The site on nitrogen regulatory protein P-II posed a problem of charge and shape. Its surface, largely helical, was crowded with glutamates, and its nonpolar side chains lay scattered among them. An antibody had to cover this patchwork without stripping water from carboxylates that it could not pair. Every structure and binding outcome described here was computed, and none was measured.

Target sequence: MKHKATLLSIMTEKVFEENILEVLEQEGAKGYTIFEGGGNGSFHLHPAQHASMVDEFRIVKIEVIVLSTDTANKIAKRLMEECFNEQPGIVSLSDVQIFRAQKF

Starting antibody Fv, numbered sequentially along each chain: VH: QVQLVQSGAEVKKPGASVKVSCKASGYTGGLGAAHWVRQAPGQGLEWMGRIFPALGFTKYAPRLQDRVTMTRDTSTSTVYMELSSLRSEDTAVYYCARDLLYKTGGMEVWGQGTTVTVSS VL: DVVMTQSPLSLPVTLGQPASISCKSSQSLLYSYSYTFLNWFQQRPGQSPRRLIYHVSNLDSGVPDRFSGSGSGTDFTLKISRVEAEDVGVYYCMQGLLGPPTFGQGTRLEIK

The two are predicted to dock like this:
Amino acid sequence: MKHKATLLSIMTEKVFEENILEVLEQEGAKGYTIFEGGGNGSFHLHPAQHASMVDEFRIVKIEVIVLSTDTANKIAKRLMEECFNEQPGIVSLSDVQIFRAQKF
Amino acid sequence: QVQLVQSGAEVKKPGASVKVSCKASGYTGGLGAAHWVRQAPGQGLEWMGRIFPALGFTKYAPRLQDRVTMTRDTSTSTVYMELSSLRSEDTAVYYCARDLLYKTGGMEVWGQGTTVTVSS
Amino acid sequence: DVVMTQSPLSLPVTLGQPASISCKSSQSLLYSYSYTFLNWFQQRPGQSPRRLIYHVSNLDSGVPDRFSGSGSGTDFTLKISRVEAEDVGVYYCMQGLLGPPTFGQGTRLEIK
Repeated sequence: MKHKATLLSIMTEKVFEENILEVLEQEGAKGYTIFEGGGNGSFHLHPAQHASMVDEFRIVKIEVIVLSTDTANKIAKRLMEECFNEQPGIVSLSDVQIFRAQKF
Repeated sequence: QVQLVQSGAEVKKPGASVKVSCKASGYTGGLGAAHWVRQAPGQGLEWMGRIFPALGFTKYAPRLQDRVTMTRDTSTSTVYMELSSLRSEDTAVYYCARDLLYKTGGMEVWGQGTTVTVSS
Repeated sequence: DVVMTQSPLSLPVTLGQPASISCKSSQSLLYSYSYTFLNWFQQRPGQSPRRLIYHVSNLDSGVPDRFSGSGSGTDFTLKISRVEAEDVGVYYCMQGLLGPPTFGQGTRLEIK
């Protein structure tokens, strides 16, 4: 049986990962998946490289599905106001359909 | 405004353990990590570790990781630091400090400190 | 771990005169062109630490504008334009980006 849901997709630098997850946990958004990667894009205001430190930067993408569009919008607004107001990051919302499964 | 209130002073013997609490009051929805920082008499500040209370994730200073445990009770907005196998050099004031999620930089709010004295 | 080195460690100052405290990190703290995770804390006698400045130069709410921060990369400075009696205490720099947060040794500011 298909159910309507909202996918939150959050892309930011790895150093902010735990702050994002703290917000998701406070809002009860469970079942998130984290992807690590490298990248080059406009949401990185500047390369996170310098001569005296780690020569690479890392991007994380955090995905979580919530059943309520209102919950998704609340989380997105909170992330933009509390985490990304002075720091780079992108939150996007997608309409999806999911199949319920018995597995956890 | 958020305030952090810590548990009272403790006197312990070597080999014992101590557990210090730090309760957040006021608006707590914007709180991030909770840090523990100690200061031996006449000495500087030493970071001990931190916990993200909703996540439960911890990170400890390598020097202390075998003796320190940080936990939380989200229903009471309280975090705990337990230090085991106490030695006289663990005599210090123990501070909790919290990040605010909507502010950058960290350790924006500090508790009043808890004096722990370890003596024979 | 990133080592934070402060100088001087003891700073006697005459009331109304400026004070300057140096903090040097063993590694660059530049995360991006816009951010450097370098904070300053004040600890008055008998009190908990209080954050004064975050990200090099941003004053926390309620901090007098006689305090200022500057610097980049590895070299940072806290300045007090006119020292007042309530400024007595120990000042710490801290980095929060690389590995565990680390503090400088502290600079004790005293009135001569």

In the starting model, heavy-chain R50 formed a salt bridge with target E18, while heavy-chain F52, A54 and L55 lay along the target helix from E18 to Q26. The heavy-chain CDR3 loop reached target N19, E82 and Q87. Light-chain Y31, Y33 and Y35 met the target around E13, H46 and P88, respectively.

When heavy-chain L31→V and Y102→E were applied, predicted binding weakened greatly. L31 had made a backbone hydrogen bond to target Q26, and Y102 had rested against target E82, bonded backbone to backbone. The variant could not be placed reliably. Repulsion between the new glutamate and target E82 was a plausible cause, although the valine may also have contributed.

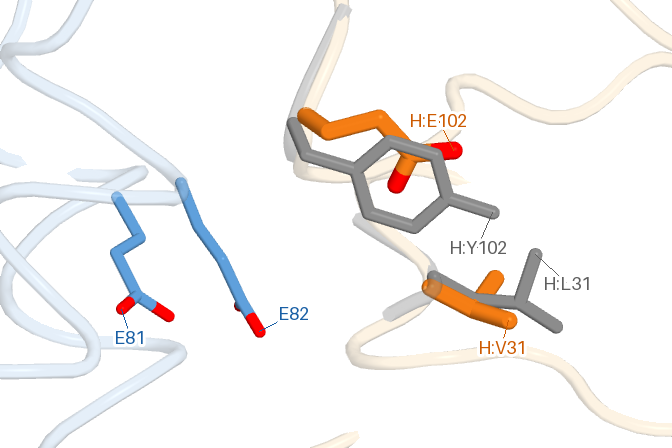
Heavy-chain Y102→E and L31→V are overlaid on the earlier pose near target E81 and E82, with old side chains gray, new ones orange and target residues blue. These views use one predicted model apiece and draw its polar contacts as dashes; the text counts only contacts that most of the models share.

The computed outcome for heavy-chain G29→D and G30→D, compared with the starting design, was a large loss. The G29 backbone had hydrogen-bonded to target R78, which G30 only grazed. Aspartate might have paired with that arginine, but no dependable pose emerged. The loop may have needed glycine's flexibility, or the acids may have been repelled by nearby target E82.

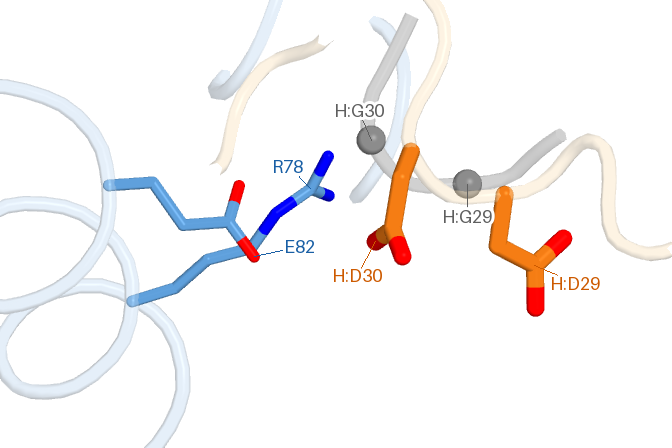
Heavy-chain G29→D and G30→D are overlaid on the earlier pose beside target R78 and E82.

Heavy-chain F52→N with light-chain Y31→R produced much weaker predicted binding. F52 had covered target E18, N19 and E22, and Y31 had hydrogen-bonded to target E13 while touching V15. The new contacts were uncertain, but removing both rings probably cost more packing than a positive charge could repay.

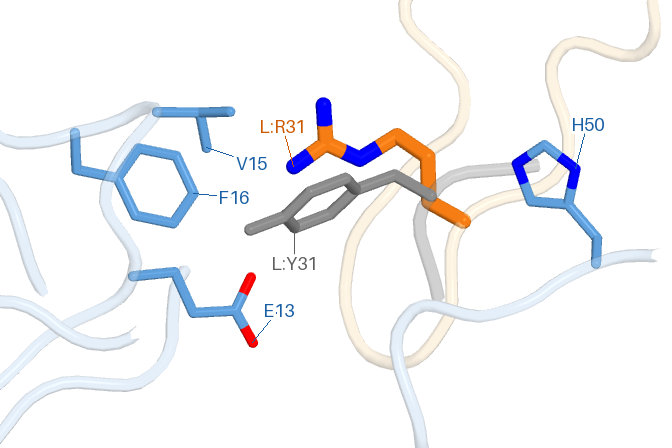
Light-chain Y31→R is overlaid on the earlier pose near target E13, V15 and F16.

With heavy-chain F52→Y and L101→P, the target was expected to be held about as tightly as before. Tyrosine kept the ring's contacts and added a hydrogen bond to target N19, while position 101 moved its contact from target N19 to E82. Backbone hydrogen bonds to target R78 and E82 disappeared, perhaps offsetting the addition. The starting design was retained.

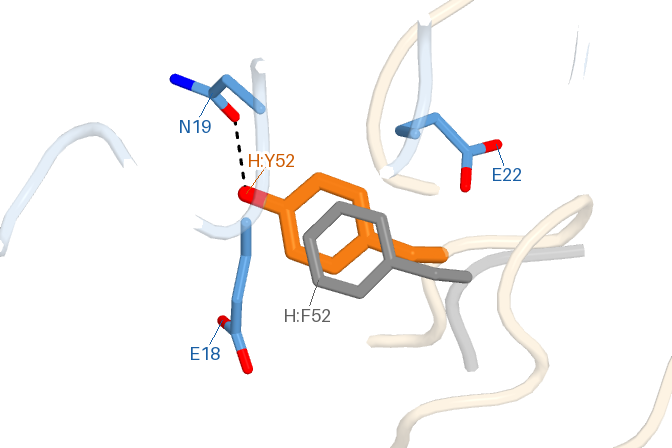
Heavy-chain F52→Y is shown with target E18, N19 and E22.

When heavy-chain G32→D and light-chain Y33→R were introduced, modelled binding fell sharply. G32 had sat just within reach of target E22, and Y33 had leaned on target H46. No trustworthy pose remained, so a clash of charges at E22 and lost packing at H46 were only possible explanations.

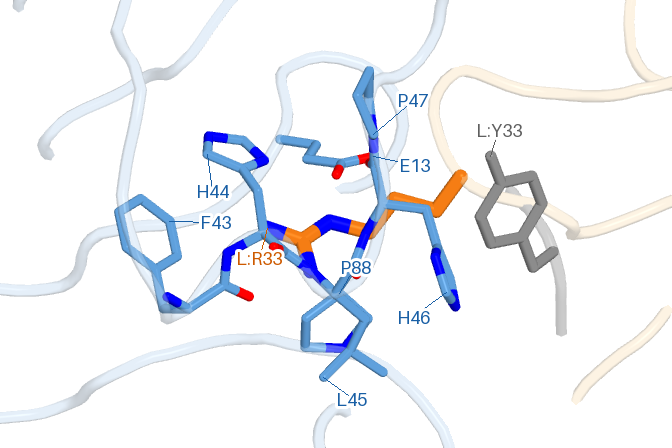
Light-chain Y33→R is overlaid on the earlier pose near target E13, H46 and P88.

The predicted result of heavy-chain G30→V and F52→W was a large loss against the starting design. G30 had skimmed target R78, and F52 had fitted against target E18, N19 and E22. The variant had no well-defined placement. Both changes added bulk, and either could have crowded the interface.

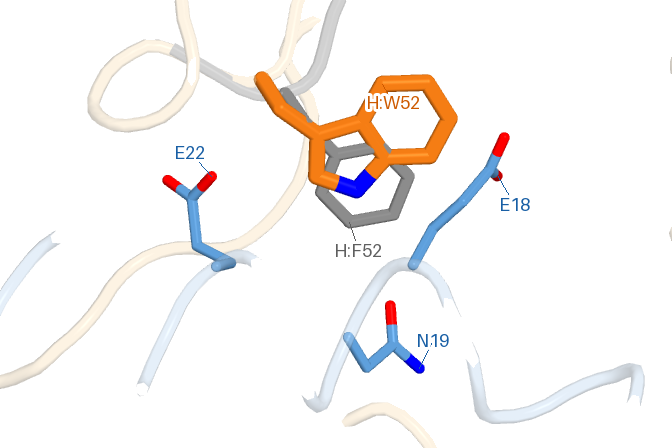
Heavy-chain F52→W is shown beside target E18, N19 and E22.

What heavy-chain L101→S and Y102→I produced was tighter predicted binding. Serine gave up leucine's contact with target N19 and scarcely reached E82. In a shifted pose, isoleucine exchanged tyrosine's backbone bond to target E82 for one to N19 and settled among N19, V23, E82 and C83. Heavy-chain L55 and F57 also gained contact with target E18. The branched side chain appeared to suit this partly nonpolar patch, though its effect was not isolated. Both changes were carried forward.

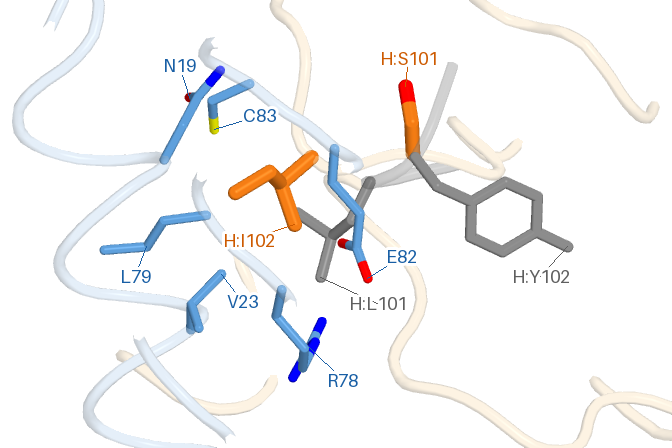
Heavy-chain Y102→I and L101→S are shown near target N19, V23, E82 and C83, with the old binder overlaid on the new pose.

With heavy-chain F57→R and light-chain H55→N, the target was predicted to be held more tightly than by the best design so far. Arginine preserved phenylalanine's packing against target E18 and added salt bridges to E17 and E18. Light-chain position 55 lost a marginal contact with target E86, while light-chain Y33 gained contacts with target E13 and P88. Charge pairing was the likelier source of the gain, and both changes were kept.

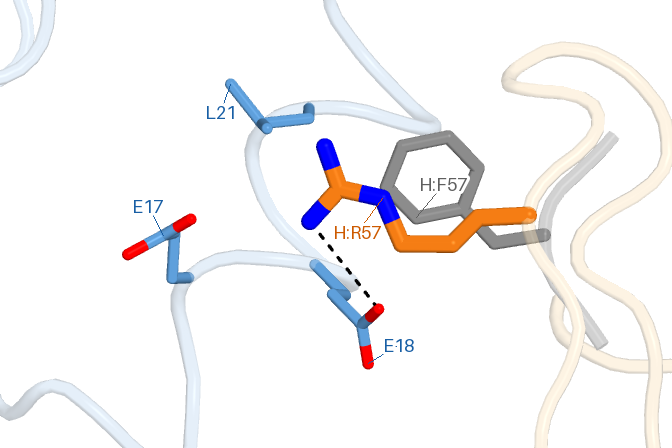
Heavy-chain F57→R is shown with target E17, E18 and L21.

When heavy-chain A54→H and S101→L were applied, computed binding strengthened. Histidine retained alanine's backbone bond to target E22 and its contacts with E25 and Q26, adding packing and a side-chain hydrogen bond at E22. Leucine reached target N19, E82 and C83, where serine had offered little. The pose shifted, and heavy-chain I102 bonded backbone to backbone with target E82, although heavy-chain L31 lost its bond to target Q26. Fuller coverage of both helices plausibly explained the gain, and this variant became the best design so far.

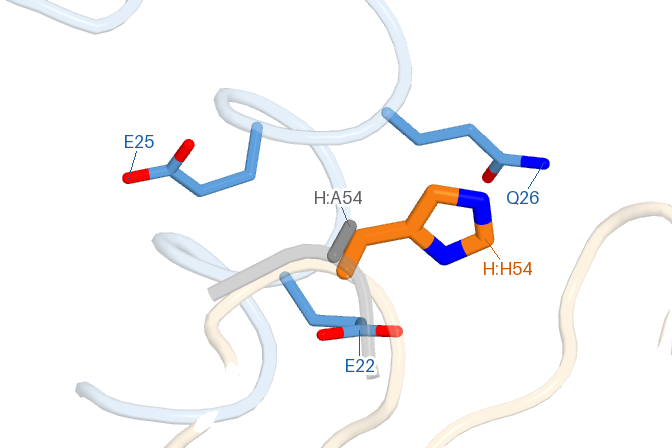
Heavy-chain A54→H is shown with target E22, E25 and Q26.

The predicted outcome for heavy-chain Y27→R and I102→T, relative to the best design so far, was a wash. Neither residue at position 27 touched the target consistently. Isoleucine had bonded to the target E82 backbone and touched N85, whereas threonine touched E82 and made a backbone bond to N85. The exchange seemed roughly even, and neither change was kept.

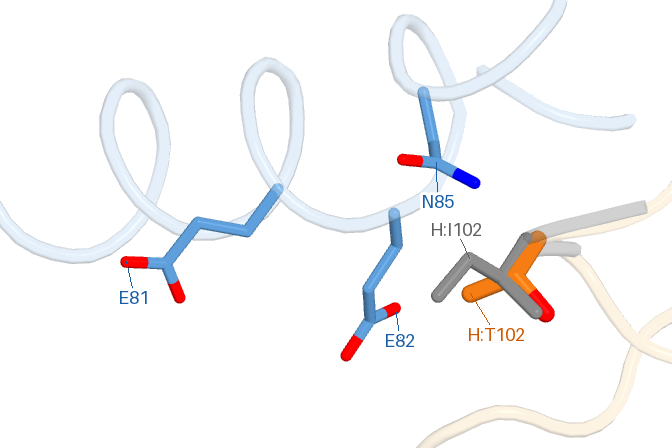
Heavy-chain I102→T is shown with target E81, E82 and N85.

Light-chain Y31→W and Y35→M left modelled binding essentially unaltered. Tryptophan lost the hydrogen bond to target E13 and the contacts with target V15 and F57. Methionine kept target F16 but released E13 and P88. New hydrogen bonds from heavy-chain Y27 and G29 may have compensated. The pair was not carried forward.

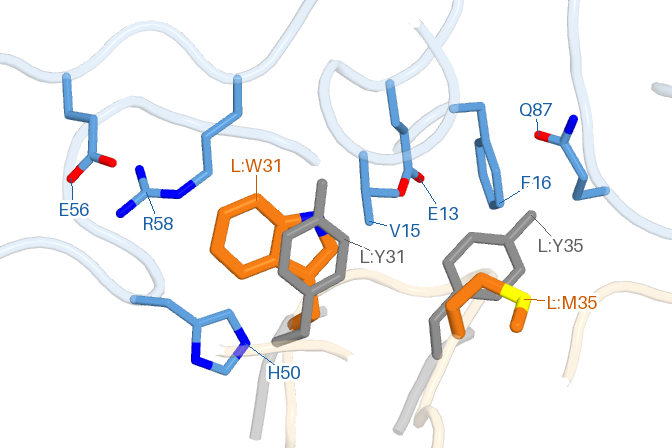
Light-chain Y31→W and Y35→M are shown near target E13, V15, F16 and Q87.

With heavy-chain F52→Y and L101→S, the target was expected to be held more weakly. Tyrosine again added a hydrogen bond to target N19, but serine surrendered leucine's packing against N19, E82 and C83, and heavy-chain I102 lost its backbone bond to target E82. Because tyrosine had been tolerated alongside proline, serine was the likelier liability. Its earlier appearance in an improved variant may have owed more to the accompanying isoleucine.

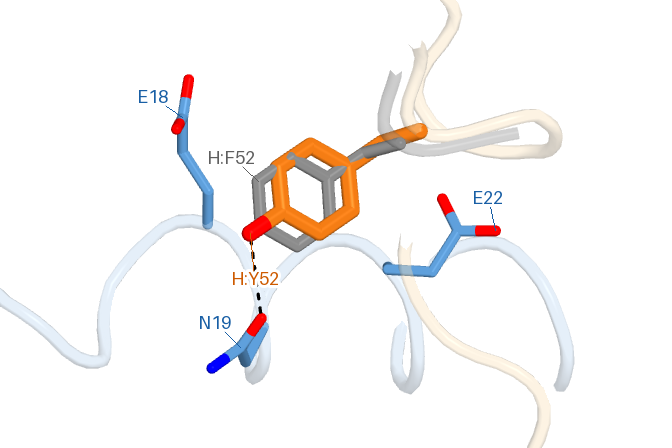
Heavy-chain F52→Y is shown against target E18, N19 and E22.

When heavy-chain L55→V and light-chain Y35→L were introduced, predicted binding stayed about level. Valine kept the contact with target L21 and the backbone bond to E22, but lay against E22 in place of E18 and E25. The light-chain leucine retained only target F16. Heavy-chain Y27 and G29 again gained hydrogen bonds, possibly balancing the smaller side chains. The best design so far was unchanged.

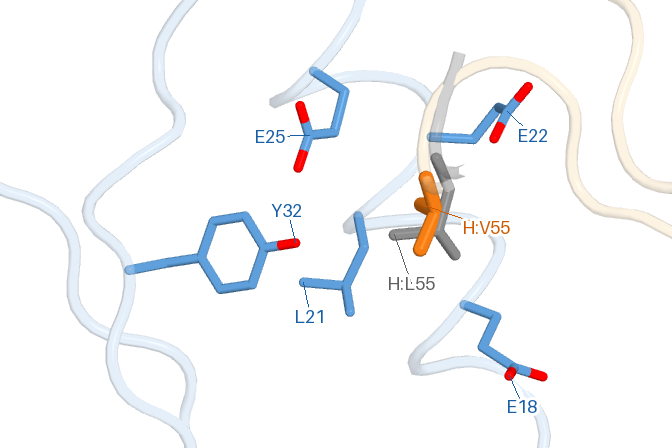
Heavy-chain L55→V is shown with target E18, L21, E22 and E25.

The computed outcome for heavy-chain L31→F and light-chain N58→K was neither a gain nor a loss. Leucine had brushed target E22, and phenylalanine engaged the target only through a backbone bond to Q26. Lysine just reached target E86, where asparagine had made no lasting contact. Both side chains appeared peripheral, and neither was adopted.

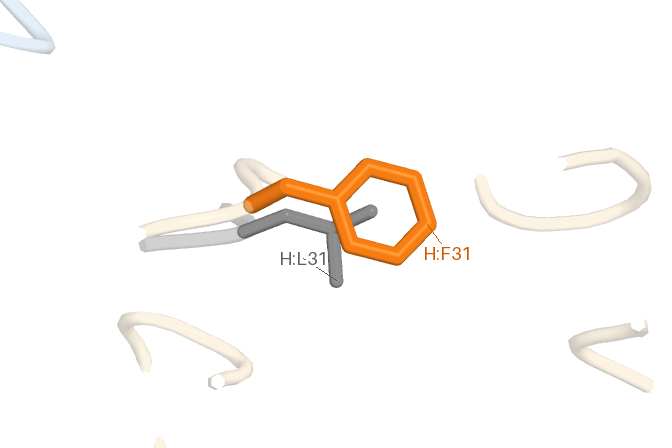
Heavy-chain L31→F is shown with no target residue close enough to be drawn.

Heavy-chain F52→L with light-chain Y31→L produced weaker predicted binding. The heavy-chain leucine still met target E18 and E22, but neighbouring heavy-chain L55 and R57 lost their packing against E18. The light-chain leucine kept target F57 while losing V15 and the hydrogen bond to E13. Since those light-chain contacts had been lost before without a net penalty, the missing ring at heavy-chain position 52 may have mattered more.

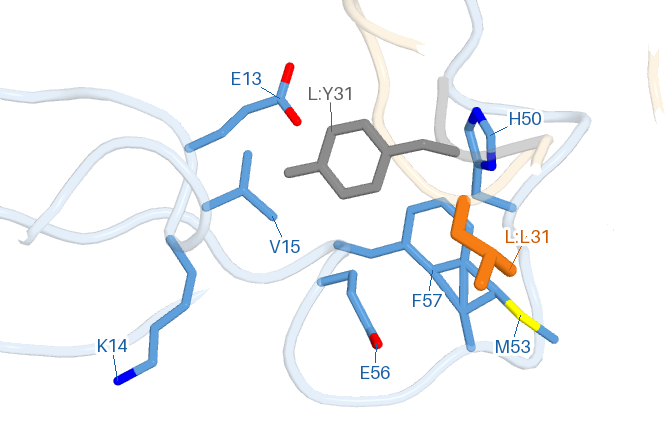
Light-chain Y31→L is shown near target E13, V15 and F57.

The best design overall carried heavy-chain A54→H, F57→R and Y102→I and light-chain H55→N, with leucine back at heavy-chain position 101. Its predicted binding was far stronger than that of the starting design, and its interface was modelled with confidence.

Final sequence: VH: QVQLVQSGAEVKKPGASVKVSCKASGYTGGLGAAHWVRQAPGQGLEWMGRIFPHLGRTKYAPRLQDRVTMTRDTSTSTVYMELSSLRSEDTAVYYCARDLLIKTGGMEVWGQGTTVTVSS VL: DVVMTQSPLSLPVTLGQPASISCKSSQSLLYSYSYTFLNWFQQRPGQSPRRLIYNVSNLDSGVPDRFSGSGSGTDFTLKISRVEAEDVGVYYCMQGLLGPPTFGQGTRLEIK

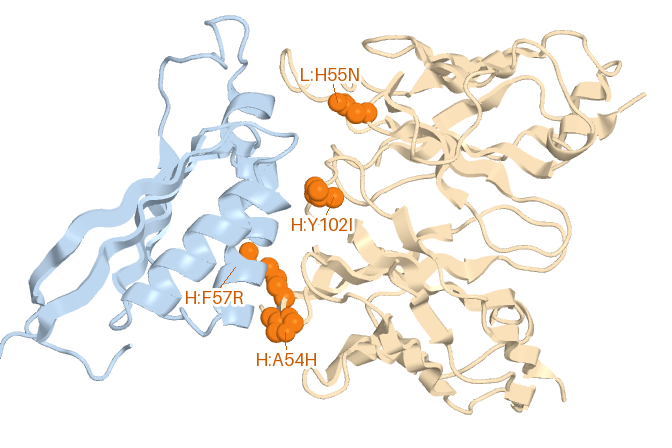
The whole final complex is shown with the target pale blue, the binder pale orange and the side chains that differ from the start as orange spheres.

Taken together, the predictions favored a binder that paired the target's glutamates while packing closely between them. Along the target helix from E18 to Q26, this meant arginines at heavy-chain positions 50 and 57 for E18, a hydrogen-bonding histidine at 54 for E22, a phenylalanine-sized ring at 52 and an aliphatic residue at 55. Around target N19, E82 and C83, they favored leucine at heavy-chain position 101 and a compact branched residue at 102, with heavy-chain T104 covering target F16, E86 and Q87. Light-chain Y31, Y35 and F37 supplied aromatic contact around target V15 and F16, though the tyrosines tolerated some nonpolar replacements, and light-chain Y54 hydrogen-bonded to target E86. With the caution that every change was tested in a pair, the predictions argued against new acids in the heavy-chain CDR1 and CDR3 loops, arginine in place of light-chain Y31 or Y33, and either tryptophan or a nonaromatic residue at heavy-chain position 52.